# Antibody variants against a bacterial DUF3136 domain-containing protein

The target, a DUF3136 domain-containing protein: MTKTLKPLTIAALESGFPAYCKALRRLVEAGSSLEKVKRTICWDCLQRLHSSLPRTYHSPEYLFYQYIRTKLILKEI

The starting antibody Fv, with heavy and light chains each numbered sequentially: VH: QVQLVQSGAEVKKPGSSVKVSCKASGYTFNSYYISWVRQAPGQGLEWIGGIIPINGKTNYNAKFQGRVTITVDKSTTTAYMELSSLRSEDTAVYFCARTPIDSSKFGFDVWGQGTTVTVSS VL: DIQMTQSPSSLSASVGDRVTITCKASQSIIDILAWYQQKPGKAPKFLIYAASILDSGVPDRFSGSGSGTDFTLTISSLQPEDFATYFCQQDLLNTITFGQGTKLEIK

The predicted pose of the binder on its target:
Amino acid sequence: MTKTLKPLTIAALESGFPAYCKALRRLVEAGSSLEKVKRTICWDCLQRLHSSLPRTYHSPEYLFYQYIRTKLILKEI
Amino acid sequence: QVQLVQSGAEVKKPGSSVKVSCKASGYTFNSYYISWVRQAPGQGLEWIGGIIPINGKTNYNAKFQGRVTITVDKSTTTAYMELSSLRSEDTAVYFCARTPIDSSKFGFDVWGQGTTVTVSS
Amino acid sequence: DIQMTQSPSSLSASVGDRVTITCKASQSIIDILAWYQQKPGKAPKFLIYAASILDSGVPDRFSGSGSGTDFTLTISSLQPEDFATYFCQQDLLNTITFGQGTKLEIK
Repeated sequence: MTKTLKPLTIAALESGFPAYCKALRRLVEAGSSLEKVKRTICWDCLQRLHSSLPRTYHSPEYLFYQYIRTKLILKEI
Repeated sequence: QVQLVQSGAEVKKPGSSVKVSCKASGYTFNSYYISWVRQAPGQGLEWIGGIIPINGKTNYNAKFQGRVTITVDKSTTTAYMELSSLRSEDTAVYFCARTPIDSSKFGFDVWGQGTTVTVSS
Repeated sequence: DIQMTQSPSSLSASVGDRVTITCKASQSIIDILAWYQQKPGKAPKFLIYAASILDSGVPDRFSGSGSGTDFTLTISSLQPEDFATYFCQQDLLNTITFGQGTKLEIK
């Protein structure tokens, strides 16, 4: 078994974007704190995408607060 | 065509109430938060409050808490804003505006045409 | 509440000029910032959300930048139809405040 810790390319990060968003949303829905969420792989990948292509990809903080807002709204219906 | 169409201009005396309507059409009403924003003559924009149509939950600017009531009628896709105990300082154009609930697009992408409310003795 | 302070309050510029309007938040709002254009007697028109993303149909001479507390709206080549008042707006934690506005006069 080989595990490489190389940074992903931007193209690879773009391919993974839906999965990173889904992972972040699930962490928010589970009630994870911002501090815990900031240490995750999905946060790091989203941060790299935002830093490289800020007009295409929202920051992970932006997405975190979006998912908090949505959780609060939808939990009440 | 997405539209927010508001009721007509109102002239009110101090101490009375006003109720402005905002009829939504051309989109899924329950997918958007509806807010009310006012603009006094020559002044900037001031958020009054908003409502989530799905559950009727409201959020008010503390400045207006106790004088404002925002409601929806889902069957007519219409939002209402009632402001009581009117003062001359409440003279303004009142707008309704929408923002999506489950979206990354934070902002008021569609506005009503505005309703002028004049409070004078 | 998060206060939004715009500068300048007004400015005059000529057609073709590059114009920059700034908006400062009293605390970090990340990039949860929108910009609006309002012409006299009209409702505000949505220009930009997430600090830098143009709404559909907005001309590409408009651009936005910034994160945290300091934000700018830039018009790269001013056109006569850009005469208006511009407002920034934050929506962090479902409490909404606007900047006081910047009146842009063409001349």

All structures and outcomes here are computed predictions, untested by experiment.

## The surface around target H58 and Y62

Heavy S104, in CDR-H3, rests against target H58 and hydrogen-bonds to it, and also makes a backbone hydrogen bond with target Y62. Could heavy S104L boost binding?

Result: No, predicted binding falls below that of the starting design. The variant cannot be placed reliably on the target. Leucine is larger than serine and has no hydroxyl, and either difference could matter.

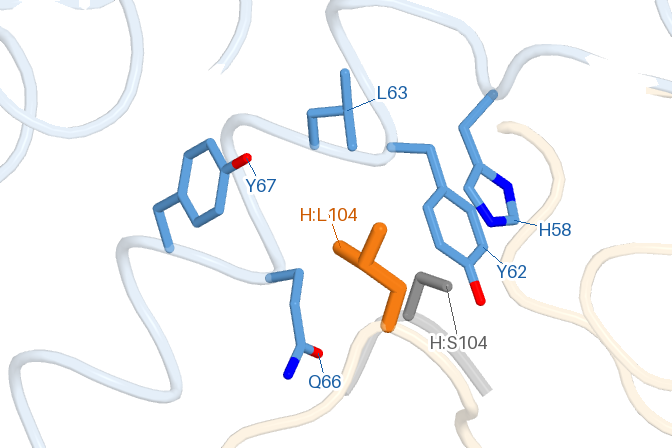
Heavy S104L, with the old side chain in gray, the new one in orange, and target H58, Y62, L63, Q66 and Y67 in blue. Each close-up shows one of several predicted models, with close polar atoms joined by dashes; the discussion ignores those that don't recur across predictions.

Asparagine would keep a polar group where serine meets target H58 and Y62. Does heavy S104N leave affinity intact?

Result: No, predicted affinity drops. The binding geometry is again uncertain, and polarity alone seems insufficient to stand in for serine.

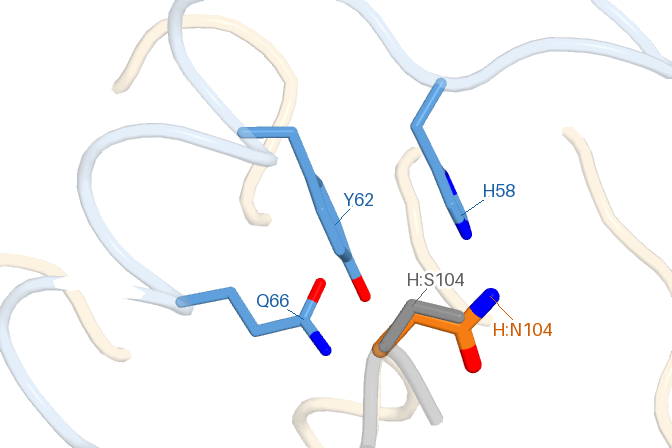
Heavy S104N beside target H58, Y62 and Q66.

Light I32, in CDR-L1, also lies against target Y62. Does light I32F, which offers that tyrosine an aromatic partner, weaken binding?

Result: Yes, in the prediction it does, severely. No dependable arrangement of the complex emerges, perhaps because the rigid ring cannot fit the space that isoleucine fills.

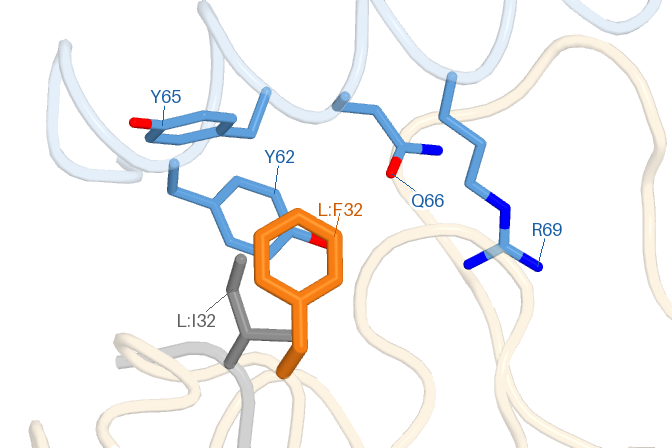
Light I32F with target Y62, Y65, Q66 and R69.

Could heavy S104W boost binding by putting a broad ring where serine touches target H58 and Y62?

Result: No, it is expected to reduce binding, and its contacts cannot be assigned with confidence. Aliphatic, polar and aromatic replacements all fare worse here. All are larger than serine, which suggests that room is limited.

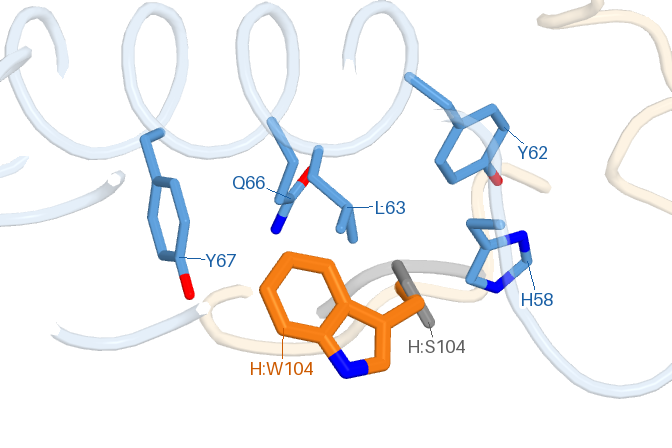
Heavy S104W among target H58, Y62, L63, Q66 and Y67.

## The helix face at target E61, Y62 and Y65

Light I30, in CDR-L1, sits against target E61 and Y65. Does light I30Y leave affinity unchanged?

Result: No, predicted affinity actually rises a great deal, and this variant becomes the working design. Tyrosine touches the same target residues, and its flat ring may cover them better.

The contacts of CDR-H3 shift too. Heavy D102 and F106 gain backbone hydrogen bonds with target Q66 and Y62 respectively, and heavy S103 meets target Q66. Heavy D102 gives up its salt bridge to target R25 and its packing against target T70, while heavy S104 loses its hydrogen bond to target H58. Those interactions therefore appear dispensable.

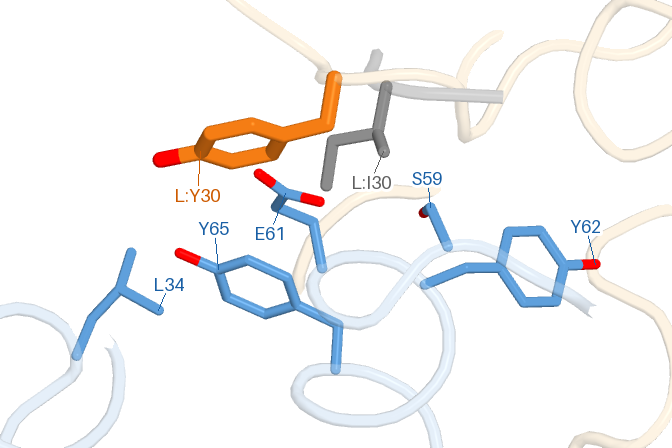
Light I30Y with target L34, S59, E61, Y62 and Y65.

Heavy K105, in CDR-H3, only grazes target Y62. Does heavy K105R, which keeps the positive charge, weaken binding?

Result: Yes, modelled binding is weaker than in the working design. Arginine also just brushes target Y62. Heavy S104 re-engages target H58, but heavy D102 and S103 lose contacts with target Q66, and heavy F106 leaves target Y65. The bulkier side chain may nudge the loop away from the helix.

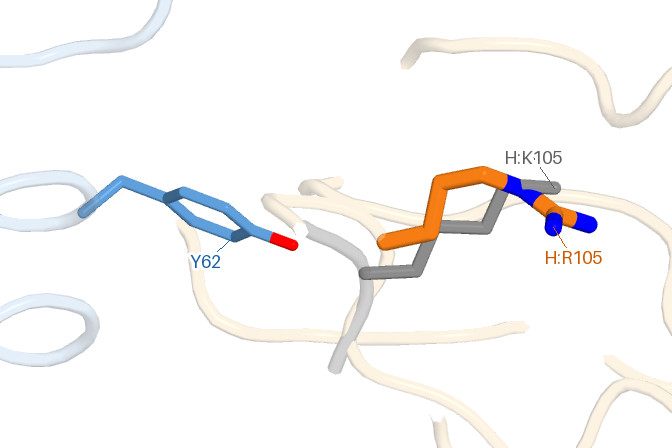
Heavy K105R next to target Y62.

In the working design, light I32 touches both target Y62 and Y65. Could trimming it by one carbon, with light I32V, boost binding?

Result: No, computed binding declines. Valine keeps the contact with target Y62 but not Y65. Heavy D102 and S103 lose their hold on target Q66, and light D91 loses a backbone hydrogen bond with target R69. With phenylalanine apparently too large and valine too short, isoleucine looks well matched to this site.

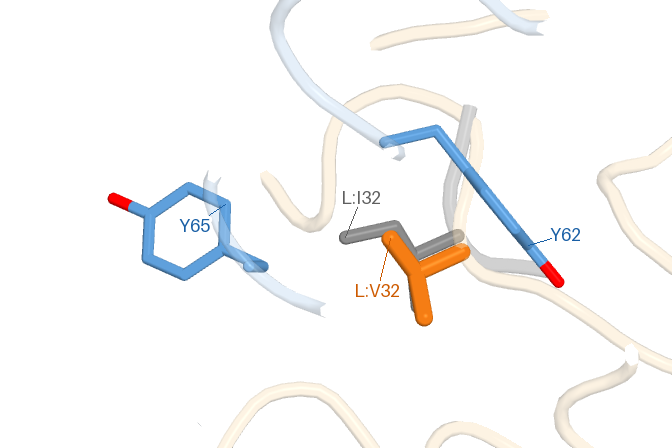
Light I32V beside target Y62 and Y65.

Light L92, in CDR-L3, leans on target Y65. Does light L92Y leave affinity intact?

Result: No, predicted affinity drops sharply. The variant finds no well-defined position on the target, so contacts cannot explain the loss. The longer, flatter side chain may simply not fit.

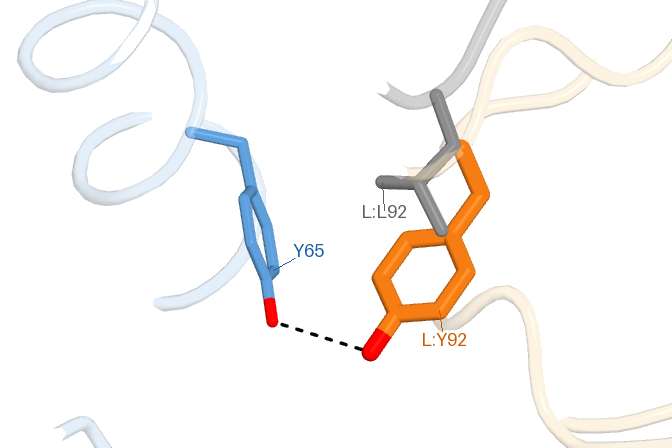
Light L92Y next to target Y65.

## Contacts with target H58 and Q66

Light Y49 belongs to the framework, yet it lies against target H58. Does light Y49L weaken binding?

Result: Yes, by a wide margin in the prediction. Leucine only skims target H58 and Y62. Heavy I101 and S104 pick up contacts with target L74 and H58 respectively, but hydrogen bonds to target Q66, R69 and E76 disappear. Leucine probably lacks the reach and flat face needed to support the histidine.

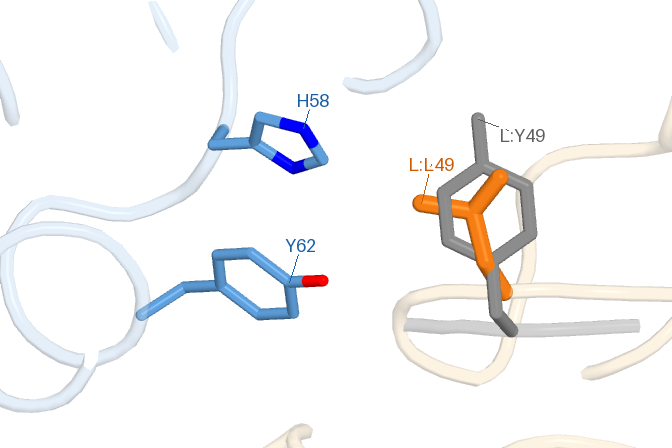
Light Y49L with target H58 and Y62.

Heavy D102, in CDR-H3, shares a backbone hydrogen bond with target Q66. Could the smaller, uncharged side chain of heavy D102S boost binding?

Result: No, binding is expected to fall. Serine makes only glancing contact with target Q66 and T70. Although heavy N55 gains contact with target I77, heavy S103 leaves target Q66 and light D91 loses its backbone bond with target R69. Aspartate may help to hold the loop in shape.

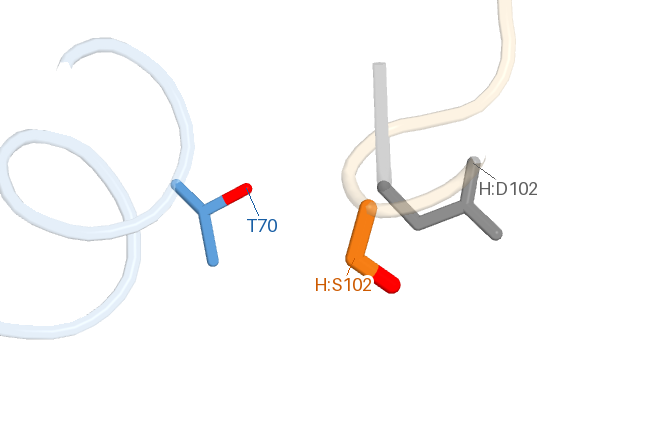
Heavy D102S near target T70.

Light Y49D puts a short acidic side chain in place of the ring that meets target H58. Does it leave affinity intact?

Result: No, computed affinity falls steeply. Aspartate touches and hydrogen-bonds to target Y62 instead. Both replacements at light 49 give up close packing against target H58, which points to that contact as the tyrosine's contribution.

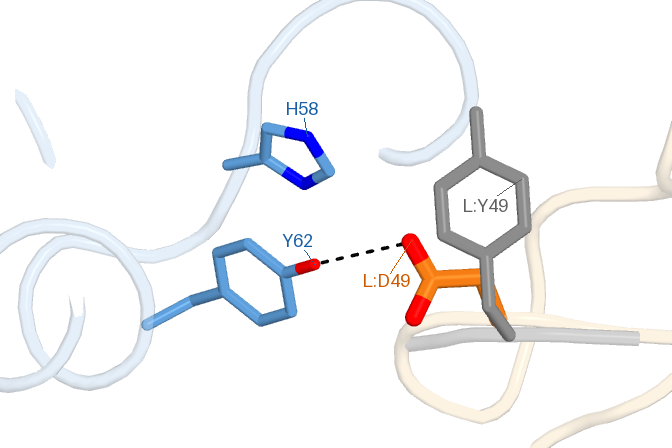
Light Y49D with target H58 and Y62.

## The region around target R69 and I73

Light D91, in CDR-L3, holds target R69 through a salt bridge and a backbone hydrogen bond. Does light D91Y weaken binding?

Result: Yes, predicted binding is far weaker, and the complex has no trustworthy geometry. Removing the arginine's charge partner and adding bulk are both plausible causes.

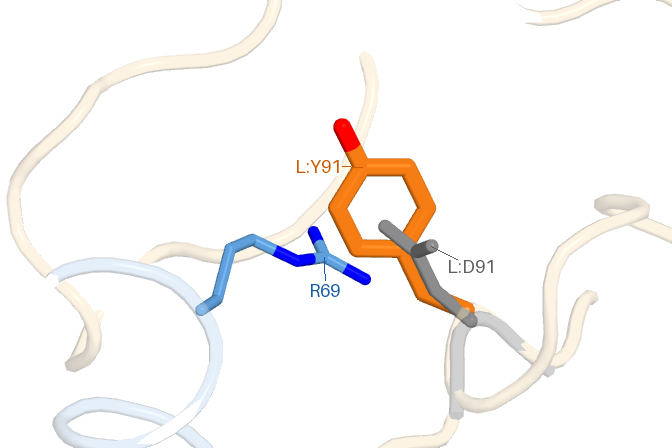
Light D91Y laid onto the working design's pose, with target R69.

Heavy Y33, in CDR-H1, also hydrogen-bonds to target R69. Could heavy Y33Q boost binding?

Result: No, predicted binding stays about level, so the working design is kept. Glutamine drops that bond and scarcely reaches target I73. Heavy N55 loses its hydrogen bond to the backbone of target E76, and heavy I101 leaves target I73. The tyrosine's bond to the arginine seems to bring little net benefit.

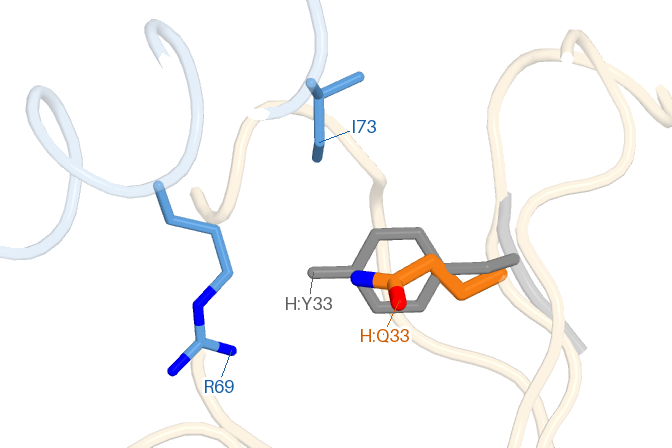
Heavy Y33Q with target R69 and I73.

Heavy S103, in CDR-H3, rests on target Q66. Does the much larger side chain of heavy S103Y leave affinity unchanged?

Result: No, modelled affinity actually increases, and the replacement joins light I30Y in the working design. Tyrosine spans target Q66, R69 and I73 and hydrogen-bonds to the arginine. Light L92 and L93 gain backbone hydrogen bonds with that same arginine, though light L93 leaves target Y65 and heavy I101 leaves target I73. The ring probably fills space along the helix that serine cannot reach.

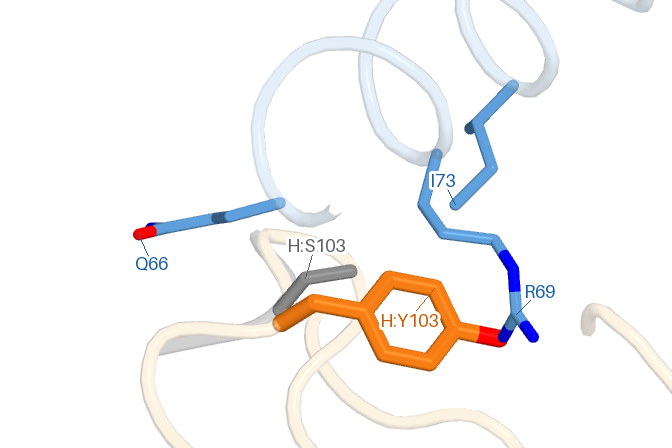
Heavy S103Y with target Q66, R69 and I73.

Target R69 now has additional partners, while light D91 keeps its salt bridge and backbone bond to it. Does light D91Y weaken binding in this setting?

Result: Yes, the predicted loss is again large, with no reliable placement on the target. The added neutral partners apparently cannot make up for the missing charge or the extra bulk.

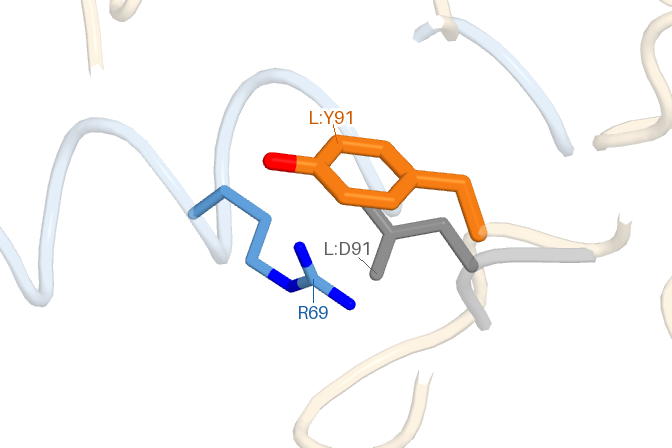
Light D91Y laid onto the pose of the working design containing heavy Y103, with target R69.

In the present working design, heavy Y33 has no lasting contact with the target. Could heavy Y33V boost binding?

Result: Yes, it is predicted to, and the replacement is carried forward. Valine makes no consistent target contact either, but heavy I52 and I101 now meet target I73, and light N94 hydrogen-bonds to target R69. In exchange, heavy K57 loses its salt bridge to target E76, heavy Y103 leaves target Q66, and heavy F106 leaves target R69.

The benefit is probably indirect, with compact valine letting its neighbours settle. Glutamine gives no gain at this position, but that variant lacks heavy Y103, so either the side chain or its surroundings could explain the difference.

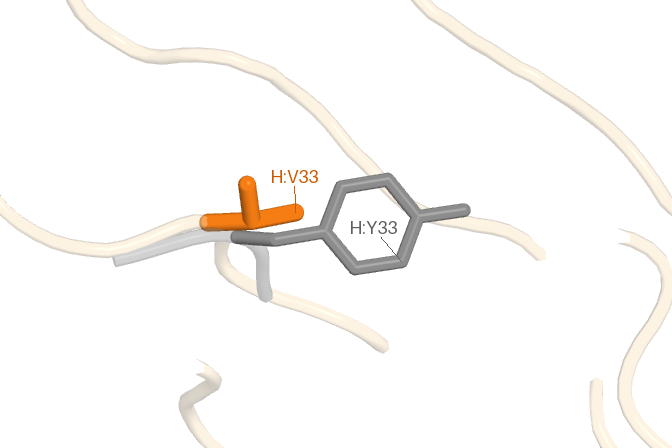
Heavy Y33V, with no target residue near enough to be drawn.

## The interface as a whole

The best design combines light I30Y, heavy S103Y and heavy Y33V. It is predicted to bind far better than the start, and its interface is modelled with confidence.

Its sequence: VH: QVQLVQSGAEVKKPGSSVKVSCKASGYTFNSYVISWVRQAPGQGLEWIGGIIPINGKTNYNAKFQGRVTITVDKSTTTAYMELSSLRSEDTAVYFCARTPIDYSKFGFDVWGQGTTVTVSS VL: DIQMTQSPSSLSASVGDRVTITCKASQSIYDILAWYQQKPGKAPKFLIYAASILDSGVPDRFSGSGSGTDFTLTISSLQPEDFATYFCQQDLLNTITFGQGTKLEIK

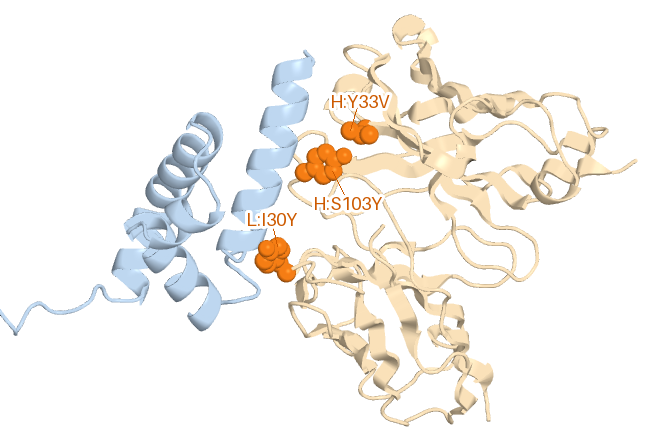
The final complex, with the target in pale blue, the binder in pale orange, and side chains that differ from the start as orange spheres.

What does this target want from a binder? The predictions favor closely fitted packing around target Y62 and Y65: tyrosine at light 30, isoleucine at light 32 and leucine at light 92, with heavy F106 alongside. At target H58 they favor the ring of light Y49. At target R69 they favor an acidic partner, light D91, together with heavy Y103, which also reaches target I73 as heavy I52 and I101 do.

In supporting positions, the predictions prefer aspartate at heavy 102, a small serine at heavy 104, lysine over arginine at heavy 105 and, with heavy Y103 present, valine over tyrosine at heavy 33. They argue against aromatic rings at light 32, 91 and 92, against shortening light 32, against removing the ring at light 49, and against enlarging heavy 104.